# A nanobody against a YdhR family protein

The starting design is a nanobody that meets its target, a YdhR family protein from Mycobacteriales, largely through CDR3 and the framework.

Target: MHAQLITYKPAGIDNDRYAAEFIEPFTEYFAGLDTLVTKVWFGSPDTPVHGGFYVWQNKEAMDAFMSSDAAKDIMSREYITELTSQDWPVNVPSSIRSRGLSEANAV

Starting nanobody: QVQLQESGGGLVQAGGSLRLSCAVSGSVSKVDIMGWYRQAPGKQREFVASISFNGGPDYRDSVKGRFTISRDNAKNTVYLQMNSLKPEDTAVYYCNALARPADDPGLLPVYWGQGTQVTVSS

Folding the sequences together gives this model.
Amino acid sequence: MHAQLITYKPAGIDNDRYAAEFIEPFTEYFAGLDTLVTKVWFGSPDTPVHGGFYVWQNKEAMDAFMSSDAAKDIMSREYITELTSQDWPVNVPSSIRSRGLSEANAV
Amino acid sequence: QVQLQESGGGLVQAGGSLRLSCAVSGSVSKVDIMGWYRQAPGKQREFVASISFNGGPDYRDSVKGRFTISRDNAKNTVYLQMNSLKPEDTAVYYCNALARPADDPGLLPVYWGQGTQVTVSS
Repeated sequence: MHAQLITYKPAGIDNDRYAAEFIEPFTEYFAGLDTLVTKVWFGSPDTPVHGGFYVWQNKEAMDAFMSSDAAKDIMSREYITELTSQDWPVNVPSSIRSRGLSEANAV
Repeated sequence: QVQLQESGGGLVQAGGSLRLSCAVSGSVSKVDIMGWYRQAPGKQREFVASISFNGGPDYRDSVKGRFTISRDNAKNTVYLQMNSLKPEDTAVYYCNALARPADDPGLLPVYWGQGTQVTVSS
């Protein structure tokens, strides 16, 4: 399992358009993505930094996402600014013990 | 401090050729992905081509066979050879890079250039 933190700053788009054009369609994209174990979305209309914390099945799944058509679509959106990624291997036993992962997701 | 600088844009007649280049300057440990995006007036920015560190290219369908992306890893430079140019290729072309700063190679920011104009006259 491999963890990723992506951050960006939405700019030049109002909150309703950002929700309708980015949040909603990408919520459905990630909900259907079998290689994604979990994603925690963060940010609110009153915070400048938005993003997600991802757990991927493996680093290869993360790398495939970062070069995917979805990633290219995200990069094409002018209002997604200052995008940055960080990634780490997951400590699976500690994550199960502290309820960050369920045993069903840790295979 | 990491910066991208594009060059090679200009005016060309339909059927002509242009070669764009984009150099990454500043302290980087690795440039994982480099790419080109374009934006015509009144339209959304769109993907054109990308290339991985190991030379795996990817293209928008409408430019396949006409455009060739390549990179020089020693110079951290990406090139876009544009042949058989059409008026619909007219846009500002933006370079981007997913690059790891030398002082924090676990971080992978996305950097953008300022853009270079390509104009294809009929």

Numbering is sequential along each chain, not an antibody scheme. All structures and outcomes here are computed, not measured.

The nanobody's CDR3 runs along a target strand, with L108 and V110 making backbone hydrogen bonds to the target's S85 and L83. Its Y37, R45, L98 and W112 gather around the target's helical M75. Framework Q39 hydrogen-bonds to the target's E78, while F47 and D58 meet the target's K72.

## 1. D58F/L108W/V110P

D58 in CDR2 forms a salt bridge with the target's K72, and L108 and V110 hold the target strand. What follows from replacing all three?

The candidate is expected to be a far weaker binder, and the start remains the running best. No reliable pose emerges. Phenylalanine cannot form the salt bridge and proline lacks a backbone NH, so either could contribute.

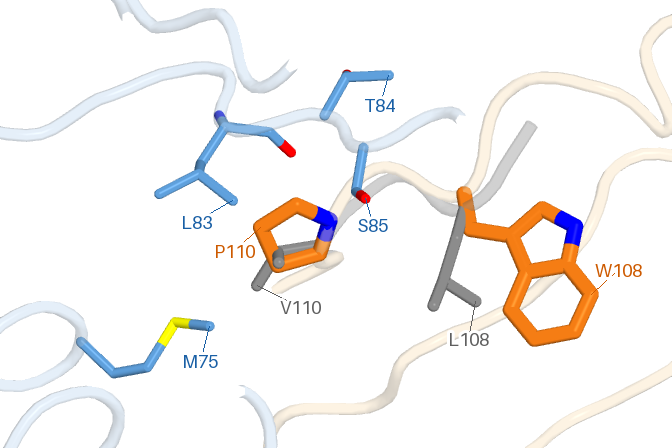
L108W/V110P is laid onto the earlier pose near M75, L83, T84 and S85, with old side chains gray, new ones orange and target residues blue. Dashes in these pictures mark polar contacts in a single prediction; a bond that most other predictions lack is treated as absent in the text.

## 2. A102R/P109H

In CDR3, A102 has no steady contact and P109 only grazes the target's L83 and T84. How does this pair fare?

It outperforms the start in silico and becomes the running best. H109 rests against the target's T84, while R102 stays free and R45 loses the target's S76. Histidine may cover the strand better, though neither substitution is tested alone.

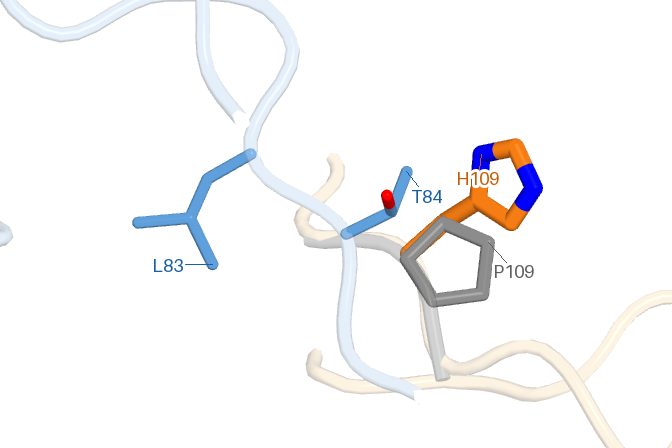
P109H is shown with target L83 and T84.

## 3. S50Y/L108V/V110L

S50 in CDR2 brushes the target's K72, L108 lies on its S85, and V110 contacts its M75 and L83. What do these substitutions do?

The calculation strongly disfavors them, and they are dropped. Y50 reaches the target's S67 and K72, and the strand bonds survive, but R45 loses the target's M75 and E78. Added bulk may shift the framework.

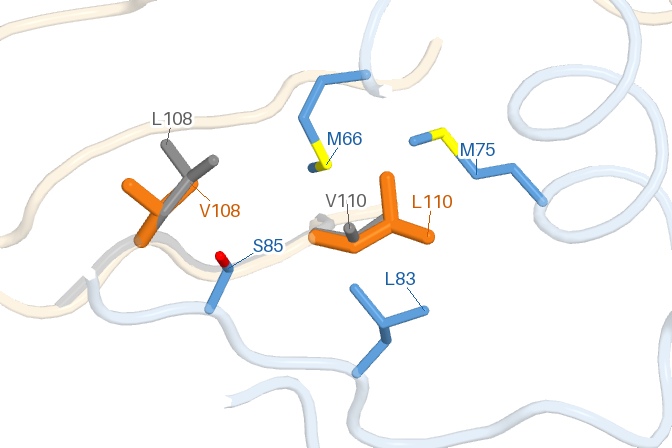
L108V/V110L is shown with target M66, M75, L83 and S85.

## 4. S50R/D58G/L98G

S50 and D58 face the target's K72, and L98 in CDR3 leans on its M75. How does this candidate compare?

It is expected to reduce affinity sharply and is discarded. Its placement is uncertain. Removing an acid while adding arginine near a lysine plausibly trades attraction for repulsion, and glycine also removes hydrophobic surface.

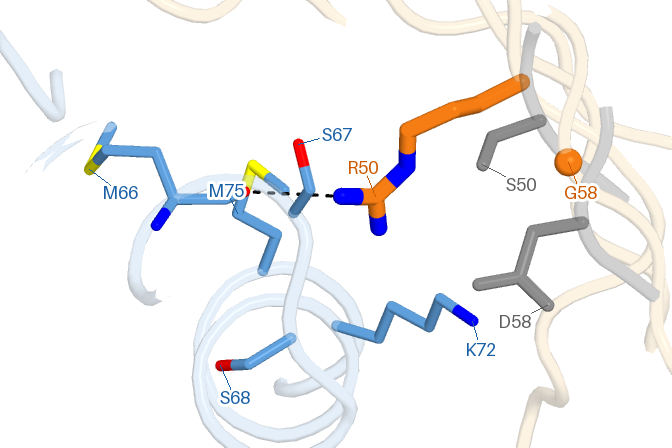
S50R/D58G is shown with target M66, S67, S68, K72 and M75.

## 5. L107F/L108Y/V110I

L107 contacts the target's T84 and Q86, and L108 and V110 pair with its S85 and L83. What happens when all three grow?

The candidate underperforms badly in silico, leaving the running best unchanged. No dependable pose is found. Crowding along the strand is a possible cause.

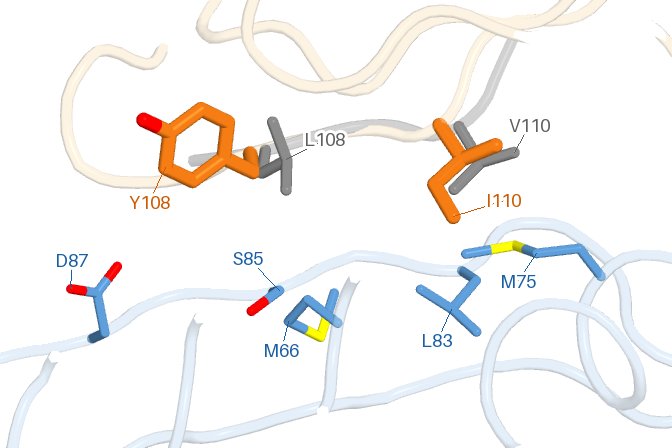
L108Y/V110I is shown with target M66, M75, L83, S85 and D87.

## 6. D104N/L107V/V110A

D104 in CDR3 has no steady partner, L107 covers the target's T84 and Q86, and V110 meets its M75 and L83. What is the effect here?

These substitutions are expected to enhance affinity, and all are carried forward. V107 and A110 keep those contacts, and N104 stays free. D58 no longer sits near the target's like-charged D69, though L98 loosens from the target's M75. Smaller side chains may let the backbones settle together more easily.

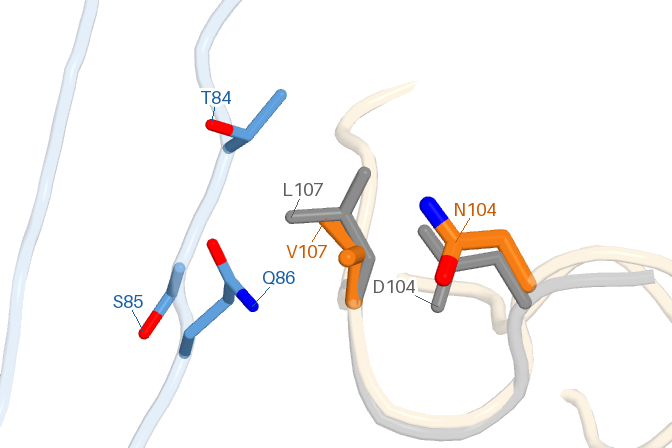
L107V and D104N are shown with target T84, S85 and Q86.

## 7. I33L/L108Q

I33 in CDR1 skims the target's M66, and L108 pairs with its S85. Does the prediction move?

The candidate is about level in silico, so the running best stays. L33 has no steady contact, and Q108 retains the backbone bond and contact with S85. Like leucine, glutamine is fairly long and unbranched near the backbone, which may explain the tolerance.

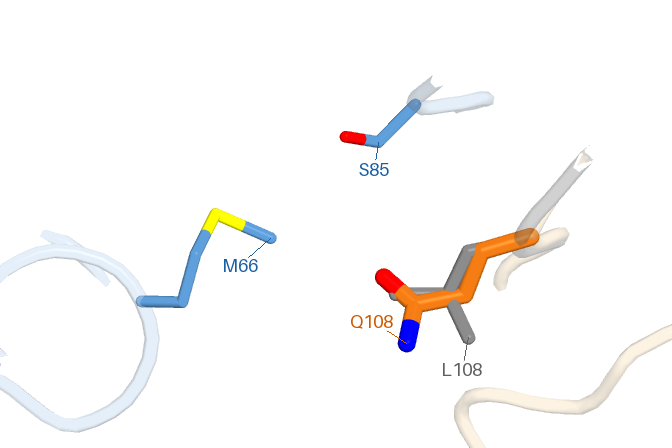
L108Q is shown with target M66 and S85.

## 8. I33V/P101L/G106S

I33 lightly touches the target's M66, P101 in CDR3 has no steady partner, and G106 grazes the target's S85 and Q86. Which way does this go?

The calculation favors this candidate, which becomes the running best. S106 hydrogen-bonds to the target's Q86, while V33 and L101 make no lasting contact. The new bond is a plausible reason, though effects on loop shape cannot be excluded.

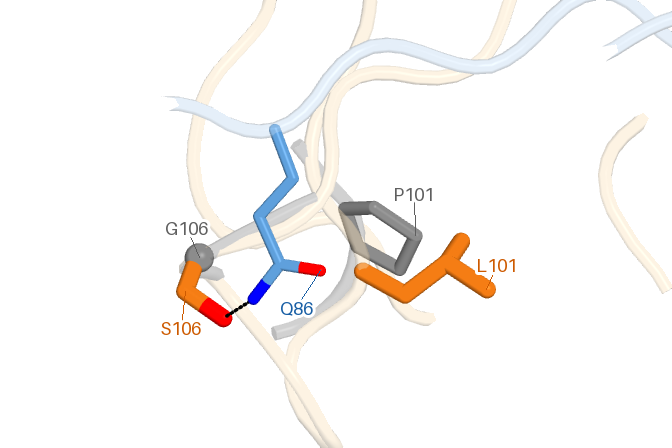
G106S and P101L are shown with target Q86.

## 9. S106K/V107P/L108V

S106 bonds to the target's Q86, V107 covers its T84 and Q86, and L108 lies on its S85. How does rewriting this stretch turn out?

A weaker binder is expected, so it is set aside. K106 rests on Q86 and bonds to the target's D87 backbone, but P107 loses T84 and V108 keeps only its backbone bond. Thinner coverage of the strand probably outweighs the gain.

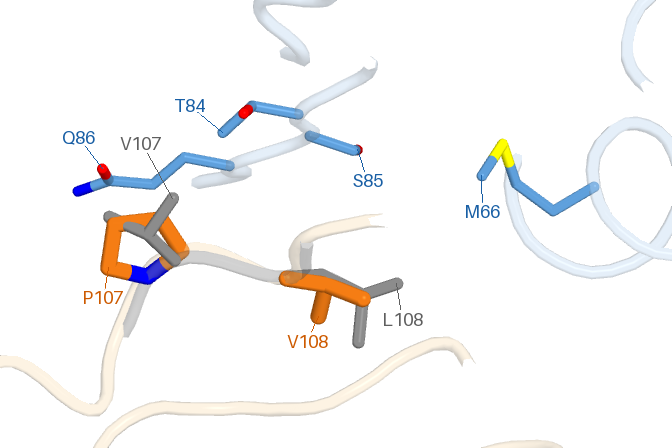
L108V and V107P are shown with target M66, T84, S85 and Q86.

## 10. L98I/A110L

L98 now just brushes the target's M75, and A110 sits against its L83. What comes of changing both?

The pair underperforms in silico and is not kept. Both new side chains reach M75, but the nanobody's Y37, R45 and W112 lose their contacts with it. The newcomers seem to displace the framework from this methionine.

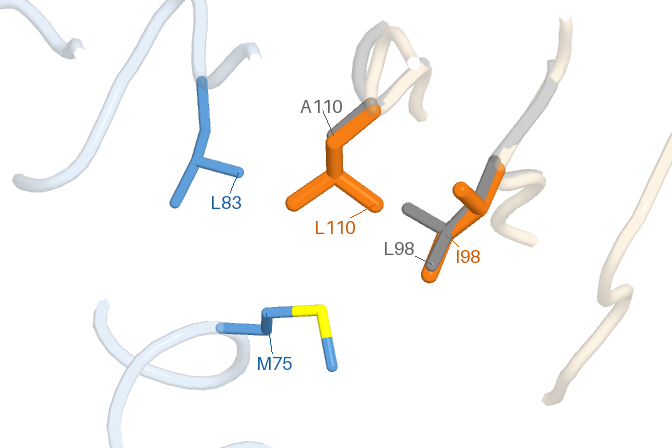
A110L and L98I are shown with target M75 and L83.

## 11. D58T/S106D/H109F

D58 pairs with the target's K72, S106 with its Q86, and H109 rests on its T84. How does this combination do?

Affinity is expected to fall, and the running best stands. F109 still contacts T84, but T58 and D106 only graze the target. Losing the salt bridge and the hydrogen bond is the likely cost.

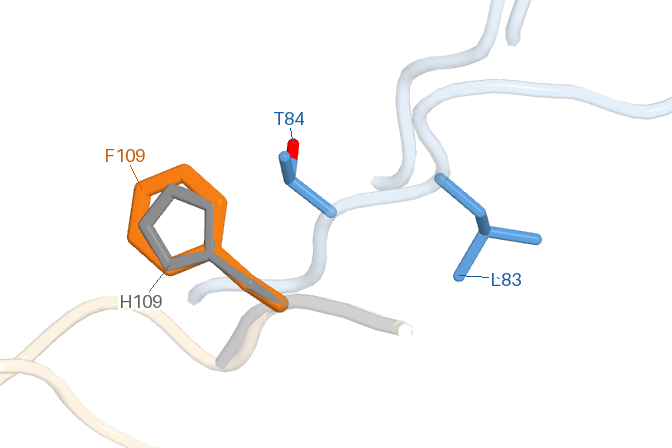
H109F is shown with target L83 and T84.

## 12. N96V/S106G/L108Y

N96 in CDR3 skims the target's M75, while S106 and L108 bond to its Q86 and S85. What does the calculation make of these substitutions?

They are heavily disfavored and dropped. V96 remains marginal and Y108 holds S85, but G106 lacks the Q86 bond and A110 loses side-chain contact with the target's L83. Tyrosine may disturb the neighboring fit, compounding the loss of serine.

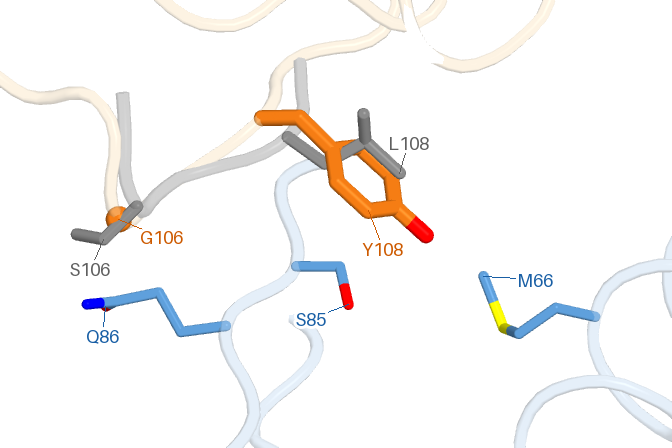
L108Y and S106G are shown with target M66, S85 and Q86.

## 13. L98A/L108F

L98 lies at the edge of the target's M75, and L108 against its S85. What if one shrinks and the other grows?

The result is expected to be a much weaker binder and is discarded. F108 keeps S85 and reaches the target's M66, but A98 has no steady contact and V107 loses the target's T84. The ring may unsettle the strand, or L98 may help support the loop.

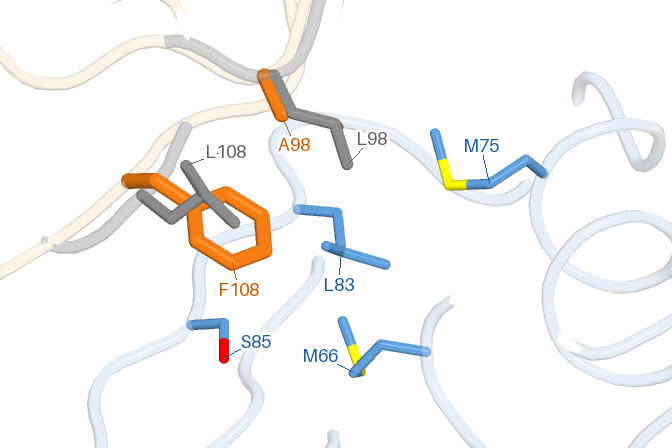
L108F and L98A are shown with target M66, M75, L83 and S85.

## 14. L98I/L108P/H109F

L98 grazes the target's M75, L108 bonds to its S85, and H109 contacts its T84. Where does this candidate land?

In silico it falls far below the running best, which is retained. The complex cannot be placed with confidence. Proline's ring and missing NH could disrupt backbone pairing, although it is not tested alone.

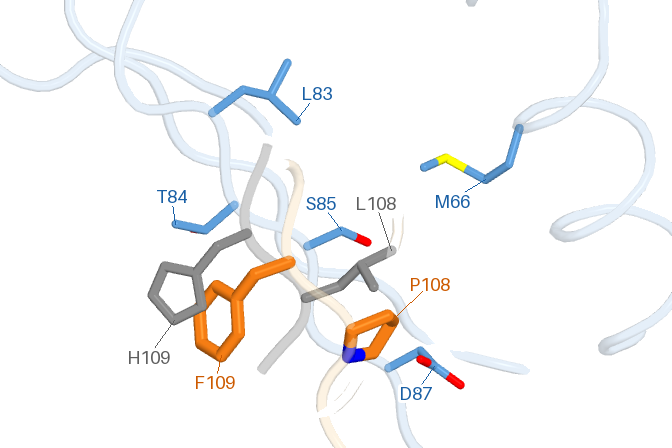
L108P/H109F is shown with target M66, L83, T84, S85 and D87.

## 15. L108S/A110Y

L108 and A110 pair with the target's S85 and L83. How do serine and tyrosine fare there?

A large drop in affinity is expected, so neither is kept. S108 adds a hydrogen bond to the S85 backbone, and Y110 reaches the target's M75. However, S106 and V107 lose the target's Q86 bond and T84 contact, and the nanobody's D58 and R100 approach like charges, the target's D69 and K59. Tyrosine's bulk may shift the whole fit.

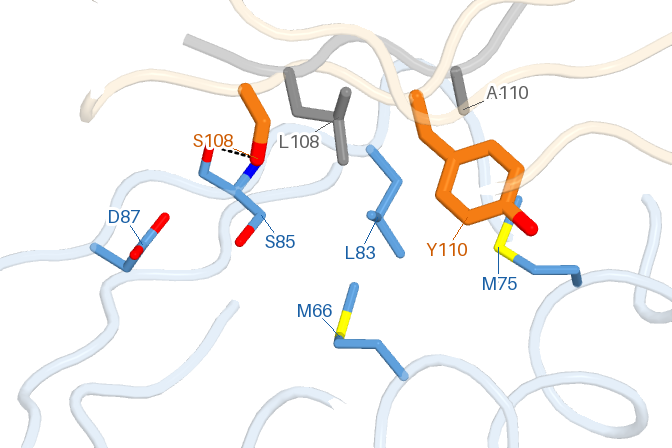
L108S/A110Y is shown with target M66, M75, L83, S85 and D87.

## 16. D58N/N96S/A110V

D58 forms the salt bridge to the target's K72, N96 brushes its M75, and A110 meets its L83. What do these modest chemical changes bring?

The calculation strongly disfavors them, and the running best holds. No trustworthy pose results. Neutralizing D58 is a reasonable suspect, since valine at 110 was compatible with the starting pose.

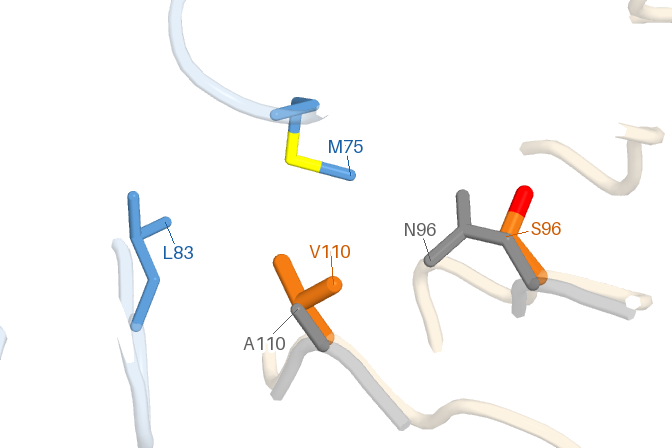
A110V and N96S are shown with target M75 and L83.

## What this target wants

The best design overall is candidate 8, carrying I33V/P101L/A102R/D104N/G106S/L107V/P109H/V110A. It far outperforms the start in silico, with a confidently predicted interface.

Final nanobody: QVQLQESGGGLVQAGGSLRLSCAVSGSVSKVDVMGWYRQAPGKQREFVASISFNGGPDYRDSVKGRFTISRDNAKNTVYLQMNSLKPEDTAVYYCNALARLRDNPSVLHAYWGQGTQVTVSS

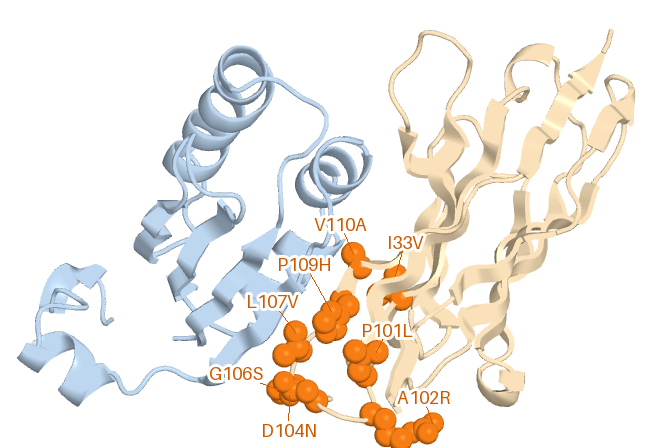
The whole final complex shows the target in pale blue, the nanobody in pale orange and side chains that differ from the start as orange spheres.

The predictions favor a CDR3 that pairs with the target's L83 and S85 through the backbone at positions 110 and 108. The preferred side chains are a small hydrogen-bonding serine at 106 for the target's Q86, a compact valine at 107 and histidine at 109 over its T84, leucine or perhaps glutamine at 108, and alanine at 110.

They also favor keeping the nanobody's acidic D58 and aromatic F47 against the target's K72, Y37, R45 and W112 around its M75, and Q39 bonded to its E78.

Because substitutions came in groups, individual effects remain inferences. With that caution, the predictions argue against proline at 107, 108 or 110, aromatic rings at 108, bulk at 50 or 110, and loss of the charge at 58. A new contact appears to be worth little when it displaces established ones.